# Shaping a nanobody for 6-carboxy-5,6,7,8-tetrahydropterin synthase

The surface covered on this bacterial 6-carboxy-5,6,7,8-tetrahydropterin synthase is one face of a helix, together with neighbouring loops and a strand. The binder is a 118-residue nanobody with three binding loops, CDR1, CDR2 and CDR3. Every structure and outcome here is computed, and none has been tested in the laboratory.

Target sequence: MPSRMTCRQVQSQRATSRGGGRVMGAGYAAPMPSQPSSQSTRHSVTVERQRLRFAAGHFATFADELEPIHGHNYDVFVEVVGPLTDESWVIDFSLLKRLTREVCETLDHKFLLQMDSRALTITDDDTHYLIQYQDELSYRLPKHDVAALPIDNSTAERLSQYIAGQLIEALQLSGPQGLARLRVGVEEMPGQAAWFETDL

Starting nanobody: EVQLVESGGGVVQPGGSLRLSCAASGFSIELFNLAWYRQAAGIERELIASISFTGGTKYVDSVKGRFTISRDNSENTMYLQMNSLRAEDTGLYYCARENFLLNEYDYWGQGTLVTVSS

Predicted complex (target, then binder):
Amino acid sequence: MPSRMTCRQVQSQRATSRGGGRVMGAGYAAPMPSQPSSQSTRHSVTVERQRLRFAAGHFATFADELEPIHGHNYDVFVEVVGPLTDESWVIDFSLLKRLTREVCETLDHKFLLQMDSRALTITDDDTHYLIQYQDELSYRLPKHDVAALPIDNSTAERLSQYIAGQLIEALQLSGPQGLARLRVGVEEMPGQAAWFETDL
Amino acid sequence: EVQLVESGGGVVQPGGSLRLSCAASGFSIELFNLAWYRQAAGIERELIASISFTGGTKYVDSVKGRFTISRDNSENTMYLQMNSLRAEDTGLYYCARENFLLNEYDYWGQGTLVTVSS
């Protein structure tokens, strides 16, 4: 049976990116009266690299100015902390990669439209989103080309938070019980990544 | 386990106010869109207000200006402030969490009853 996930994948080029792990050695997860909590929170699994990415167009707003439309190849990084199973692994790498890829596919080859923007007025008709900036119709985009996202700006920070929420939903349906923490990174350019992390 | 629990319903006179709460457990609301639905007797649930995880709000016309949806991420709770209540606001009020992958709401509370009676 091929449940041969290994935690050795954590040897990244920036070992410090294993920050979820940086606190594990401290053991300040207070003495809990009745459970082996230290066992349940000491190991992590990271997936990254090929096929955990999406190409998308966007524009962000900064100080109420709309930047020109452009795009990125976004790389997505996911770290999960949790207890070991009886087979001494946290979560199947293949499962985590598949769930992450499925989220990326909903964004891939799309325009990432911030539906909650304070700087844009967005309306729609049957087939297009109509985007006004400073009271002028600036863009008309076909709905099928758009990922209409419930975010206020299409920054890497908001995308990492959005993707984390999607992964939590997917993990609640398909993942193991008892996972402790999730970190999601979104990189728009090499070396420019934003991270979101949360307890599970 | 994901749970949503509404509270704050009750009997109120027309023109009165109520504040509903939706306490969430099993997930952090800061990552999700949330909504309030209303169900009058014999009618399907109707979306009345929603709030995105970044704070954007939307309301149906019949409650706009009278109802305010909000969230407190530190208390993991969503609220609905209802002012200037009318008889037609009577019904069961549900909170719900959106599932983006399914483009629908996947978890619902049990509902809290609001009765506006003259």

Numbering runs sequentially along each chain, following no antibody scheme. Each trial makes two swaps in the parent, the best nanobody so far, so its outcome belongs to the pair. Swapped residues are always the nanobody's, and their contact partners the target's.

## The helix face and its borders

Problem 1. What do E30Q and T54Q do to the starting design?

Solution. The variant ranks worse. In the parent, Glu30 lies against the target's Phe196 and makes a backbone hydrogen bond to Gln161, while Thr54 bonds to Asp116 and the backbone of Asp152. The variant cannot be placed reliably, so its contacts are unknown. Glutamine may be too long to replace threonine's close-range hydroxyl.

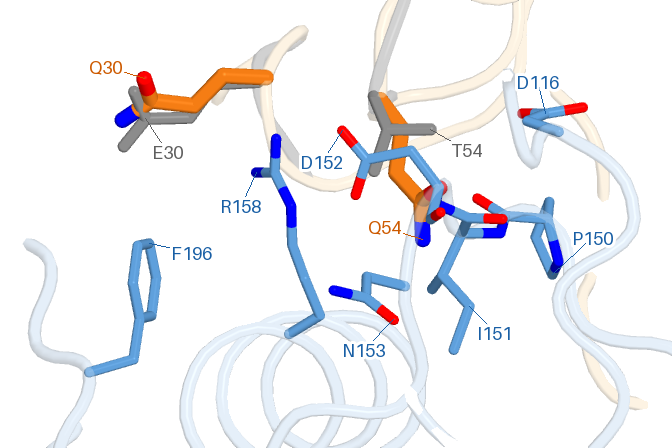
T54Q and E30Q overlaid on the parent's pose, with old side chains gray, new ones orange, and target residues, including Asp116, Asp152 and Phe196, blue. Only one of the repeated predictions is pictured each time, with dashes for its possible hydrogen bonds; the discussion ignores those that don't recur across predictions.

Problem 2. How does F53W fare with F100N?

Solution. The pair is predicted to be harmful. Both of the parent's phenylalanines rest against the target's Pro150 and Tyr162, and the variant has no dependable binding position. Tryptophan may crowd this patch, while asparagine offers it little nonpolar surface.

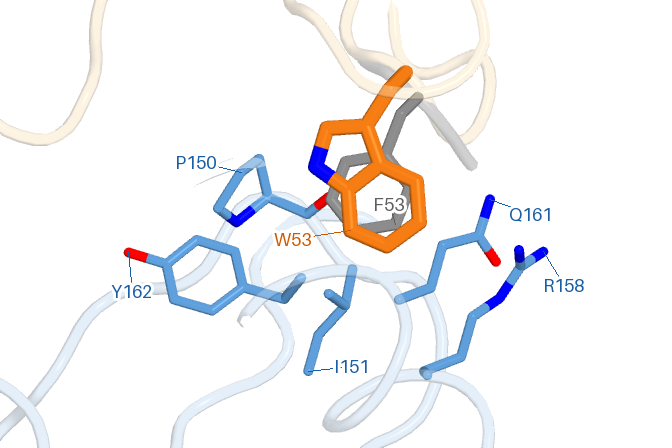
F53W beside target residues Pro150, Ile151, Gln161 and Tyr162.

Problem 3. What follows from L31W and F53S?

Solution. This design ranks worse. Leu31 originally touches the target's Gln161, Gly165 and Phe196, and Phe53 covers Pro150, Ile151, Gln161 and Tyr162. The new placement is uncertain, but excess bulk at 31 or the missing ring at 53 could be responsible.

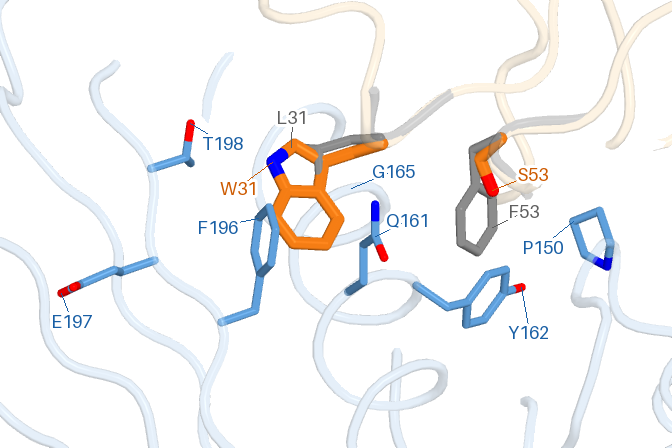
L31W and F53S overlaid on the parent's pose, near target Pro150, Tyr162, Gly165 and Phe196.

Problem 4. How do L31F and N99D compare with the parent?

Solution. They rank worse. The parent's Asn99 sits against the target's Glu169, so aspartate would probably bring like charges together. Phenylalanine may also fit poorly where Leu31 meets Gly165. Without a trustworthy pose, both explanations remain inferences.

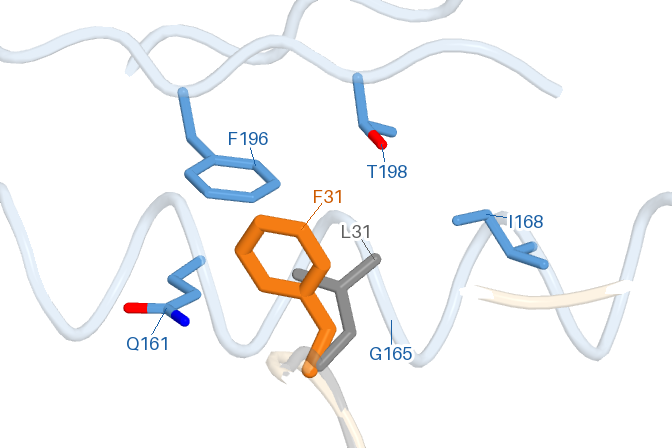
L31F overlaid on the parent's pose, near target Gly165, Ile168 and Phe196.

Problem 5. What is the effect of E30H with T54F?

Solution. The swaps are predicted to be harmful. Phenylalanine lacks the hydroxyl that Thr54 offers the target's Asp116. Histidine could in principle keep Glu30's backbone bond to Gln161, but the complex is too uncertain to tell.

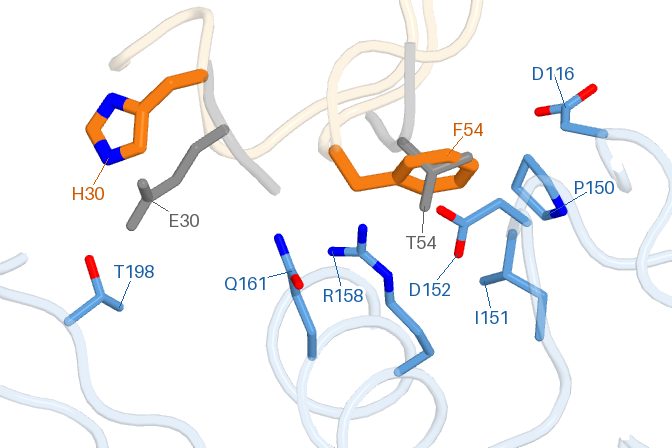
T54F and E30H with target Asp116, Asp152, Arg158 and Gln161.

Problem 6. Where do G56Y and R97H rank?

Solution. They rank worse than the parent. There, Gly56 only grazes the target's Asp116, and Arg97 hydrogen-bonds to Gln172. No clear pose emerges afterwards. Histidine may lack arginine's reach, and tyrosine may strain a loop that relies on glycine's flexibility.

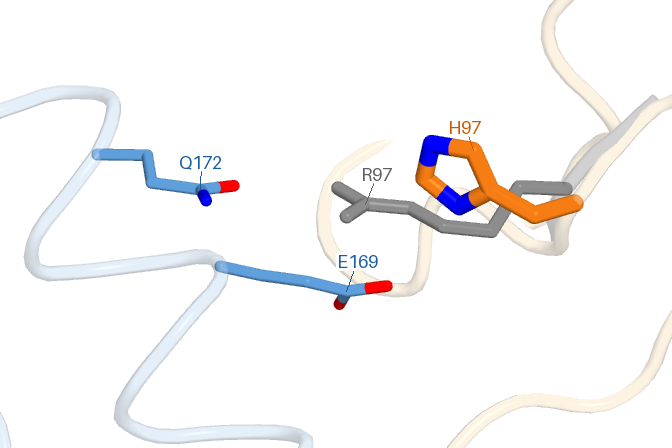
R97H overlaid on the parent's pose, beside target Glu169 and Gln172.

Problem 7. What happens with F32N and S52R?

Solution. This combination is predicted to be harmful. Phe32 spans Gly165, Ile168 and Glu169 on the target helix, and Ser52 bonds to Asp116 beside Pro150. The variant's contacts are unresolved. Asparagine probably gives up hydrophobic cover, and arginine may be too large despite a charge that complements Asp116.

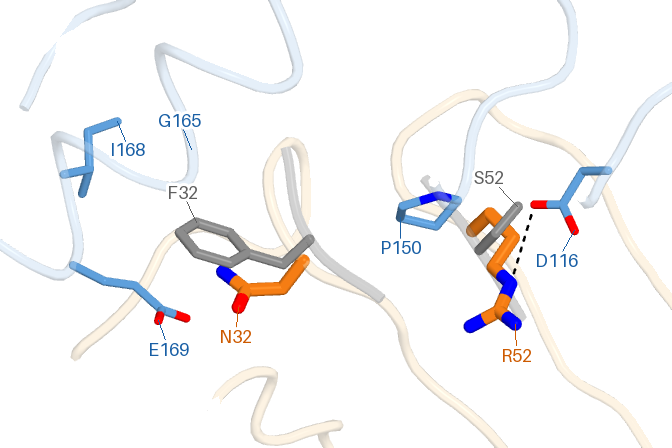
S52R and F32N with target Asp116, Pro150, Gly165 and Ile168.

## CDR3 and CDR2 around the target's Pro150 loop

Problem 8. How does the design respond to F100Y and E104L?

Solution. It ranks better, and both swaps enter the parent. Tyr100 keeps phenylalanine's contacts with the target's Pro150 and Tyr162, loses those with Gln166 and Glu169, and adds a hydrogen bond to the backbone of Ala148. That bond plausibly helps. Position 104 has no lasting contact before or after, though its contribution cannot be excluded.

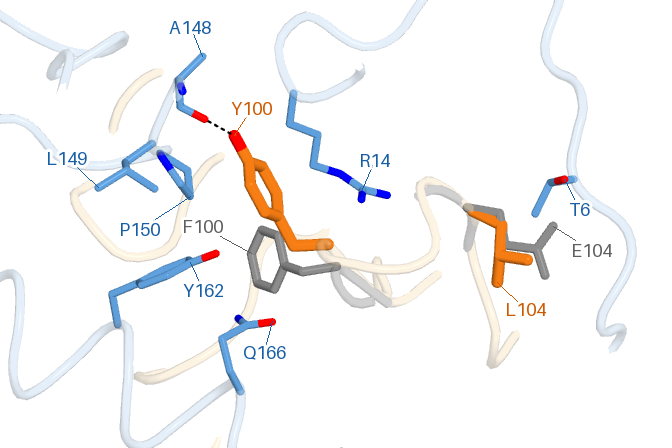
F100Y and E104L, with the old binder overlaid on the new pose, and target residues including Ala148, Pro150 and Tyr162.

Problem 9. What comes of K58E with N103S?

Solution. The variant ranks worse. Neither position holds a steady contact in either design, yet the nanobody shifts. Tyr100 trades the target's Ala148 and Pro150 for Gly165 and Gln166, the nanobody's Leu101 reaches Glu169, and Arg97 loses its bond to Gln172. The contacts do not explain why these swaps move the binder.

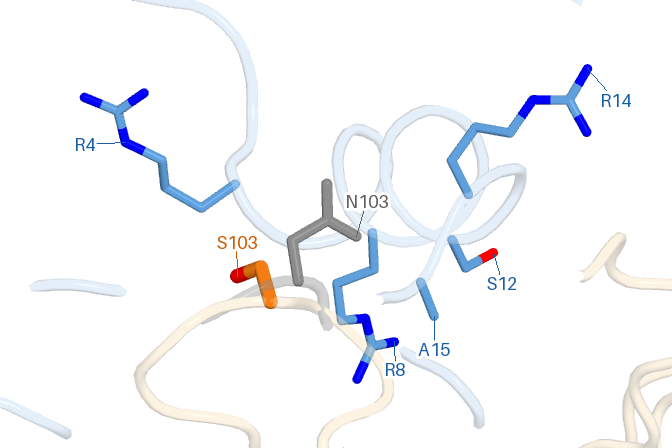
N103S with target Arg4, Arg8, Ser12 and Arg14.

Problem 10. How do F32Y and T54R fare?

Solution. They rank far worse. In the parent, Phe32 meets the target's Ile168 and Glu169, while Thr54 bonds to Asp116 and the backbones of Pro150 and Asp152. The variant has no reliable placement. Arginine could disrupt those bonds and repel the target's nearby Arg158, and tyrosine's hydroxyl may suit Ile168 poorly.

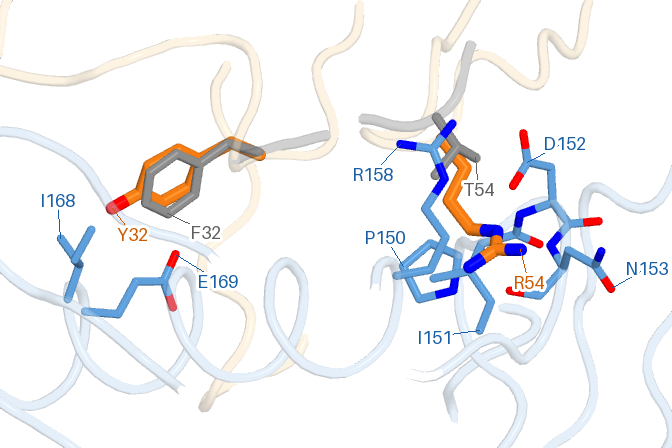
T54R and F32Y overlaid on the parent's pose, near target Asp152, Arg158, Ile168 and Glu169.

Problem 11. What do T54S and Y100P change?

Solution. The design ranks far better and becomes the parent. Ser54 keeps threonine's hydrogen bonds, though it loses touch with the target's Arg158 here. Pro100 gives up tyrosine's partners to lie against Gln166 and Glu169, with a backbone bond to Gln166.

As the pose shifts, the nanobody's Leu101 gains Glu169 and Ala170, and Leu31 exchanges Gly165 for Thr198. Phe32 leaves Glu169, and Arg97 releases Gln172. Proline may hold CDR3 in a shape that suits the helix, but serine could share the credit.

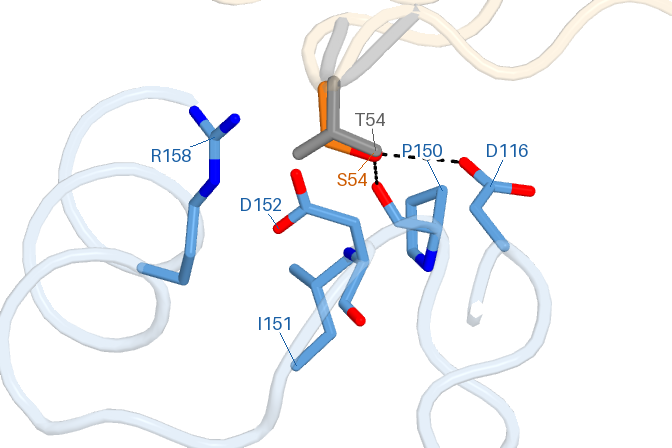
T54S among target Asp116, Pro150, Ile151, Asp152 and Arg158.

## CDR1 and CDR3 along the helix

Problem 12. What is the result of L31P with N103K?

Solution. The pair is predicted to be helpful and is carried forward. Leu31 contacts the target's Gln161, Ile168, Phe196 and Thr198. After a shift in pose, Pro31 rests on Gly165 and Phe196. Glycine leaves room on a helix surface, which compact proline may fill well. Lys103 just brushes Tyr162, whereas Asn103 has no stable partner.

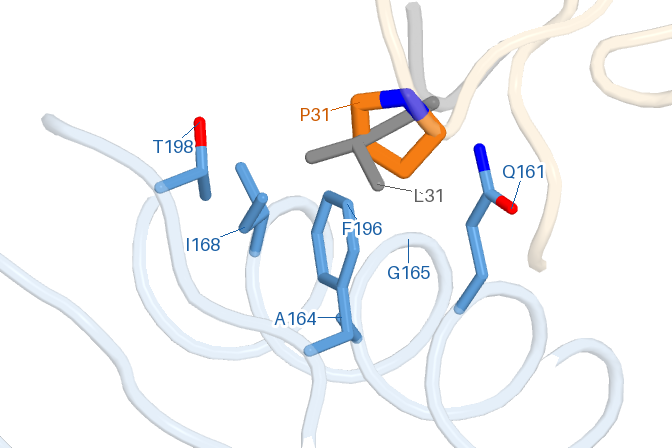
L31P with target Gln161, Gly165, Ile168 and Phe196.

Problem 13. Where do L104E and Y105F leave the design?

Solution. The swaps are predicted to be harmless: the variant ranks about the same, and the parent stays. The pose moves, but neither position engages the target consistently before or after, which may explain the tolerance.

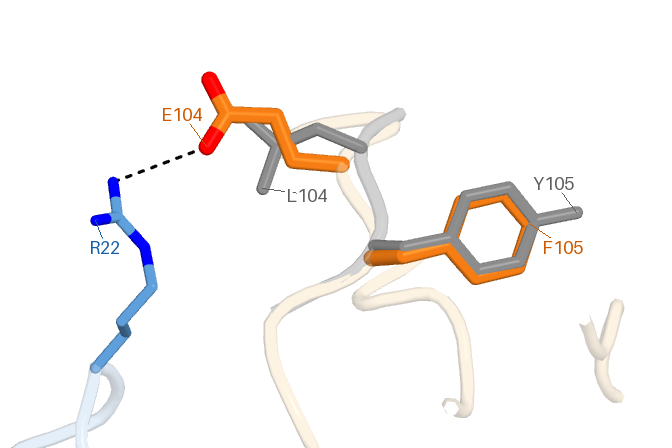
L104E and Y105F with target Arg22.

Problem 14. How does P100F fare with D106G?

Solution. The variant ranks far worse. Phe100 leaves proline's partners, Gln166 and Glu169, for the target's Leu149 and Pro150. In the shifted nanobody, Arg97 regains its bond to Gln172, but Leu101 loses Gln166 and Tyr107 loses Glu169. CDR3 appears to surrender much of its hold on the helix. Position 106 has no steady partner either way, though glycine could loosen the loop.

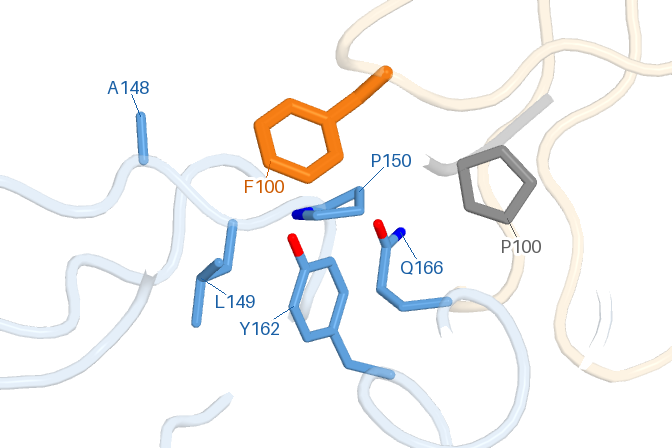
P100F, with the old binder overlaid on the new pose, near target Leu149, Pro150 and Gln166.

## Around the target's Asp116 and Glu169

Problem 15. What follows from S52M and F53H?

Solution. Together they are predicted to be very harmful. Methionine cannot reproduce Ser52's hydroxyl bond to the target's Asp116, and histidine is more polar than the ring covering Pro150, Ile151 and Tyr162. Either could matter, but the new arrangement is too uncertain to inspect.

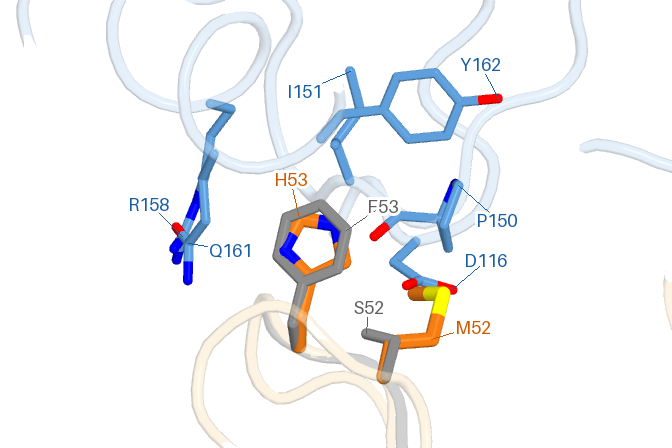
F53H and S52M overlaid on the parent's pose, near target Asp116, Pro150, Ile151 and Tyr162.

Problem 16. What do R97N and D106I do?

Solution. They rank far worse. The parent's Arg97 forms a salt bridge with the target's Glu169, while Asp106 has no persistent contact. No credible pose results. Short, neutral asparagine cannot make that bridge, a likely cost, and isoleucine may also alter the loop.

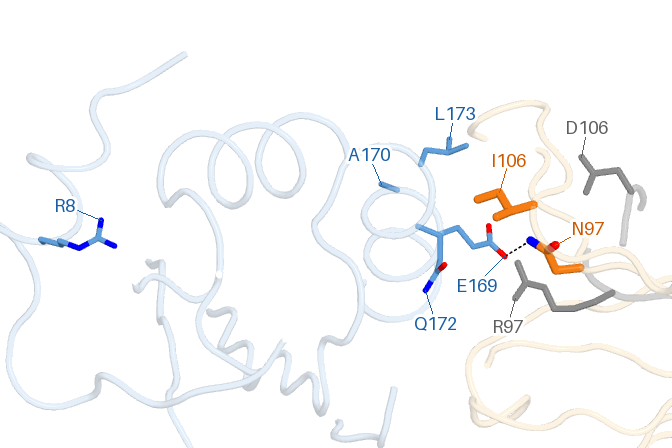
R97N and D106I with target Glu169, Ala170, Gln172 and Leu173.

## The whole interface

The best design comes from trial 12. It carries L31P, T54S, F100P, N103K and E104L, ranks far better than the start, and has a confidently predicted interface.

Final nanobody: EVQLVESGGGVVQPGGSLRLSCAASGFSIEPFNLAWYRQAAGIERELIASISFSGGTKYVDSVKGRFTISRDNSENTMYLQMNSLRAEDTGLYYCARENPLLKLYDYWGQGTLVTVSS

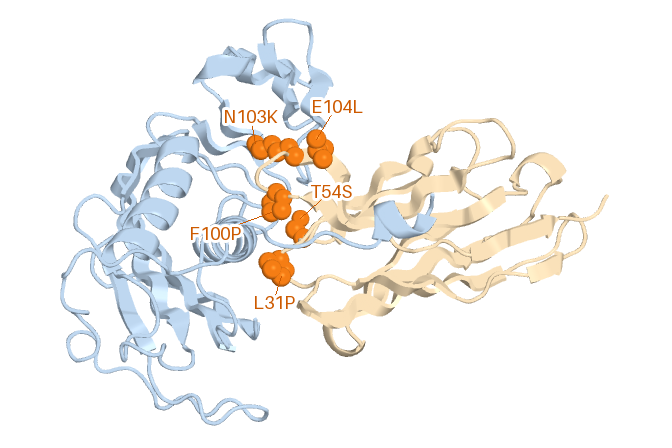
The final complex, with the target pale blue, the nanobody pale orange, and side chains that differ from the start as orange spheres.

At the target's Asp116 and Pro150 loops, the predictions favor small hydroxyl side chains at nanobody positions 52 and 54, with Phe53 between them covering Pro150, Ile151 and Tyr162. Over the target's Gly165, Ile168 and Phe196, they favor the nonpolar pairing of compact Pro31 and aromatic Phe32.

Further along the helix, they favor the nanobody's Pro100 and Leu101 against Gln166, while its Arg97, Asn99 and Tyr107 supply a positive charge and hydrogen bonds to the target's Glu169. Nanobody positions 104 and 105 appear more tolerant.

The predictions argue against long or bulky residues at 52 and 54, aromatics at 31, replacing either Phe32 or Phe53, an acid at 99, and losing Arg97. Because every swap is tested with a partner, each of these preferences remains an inference.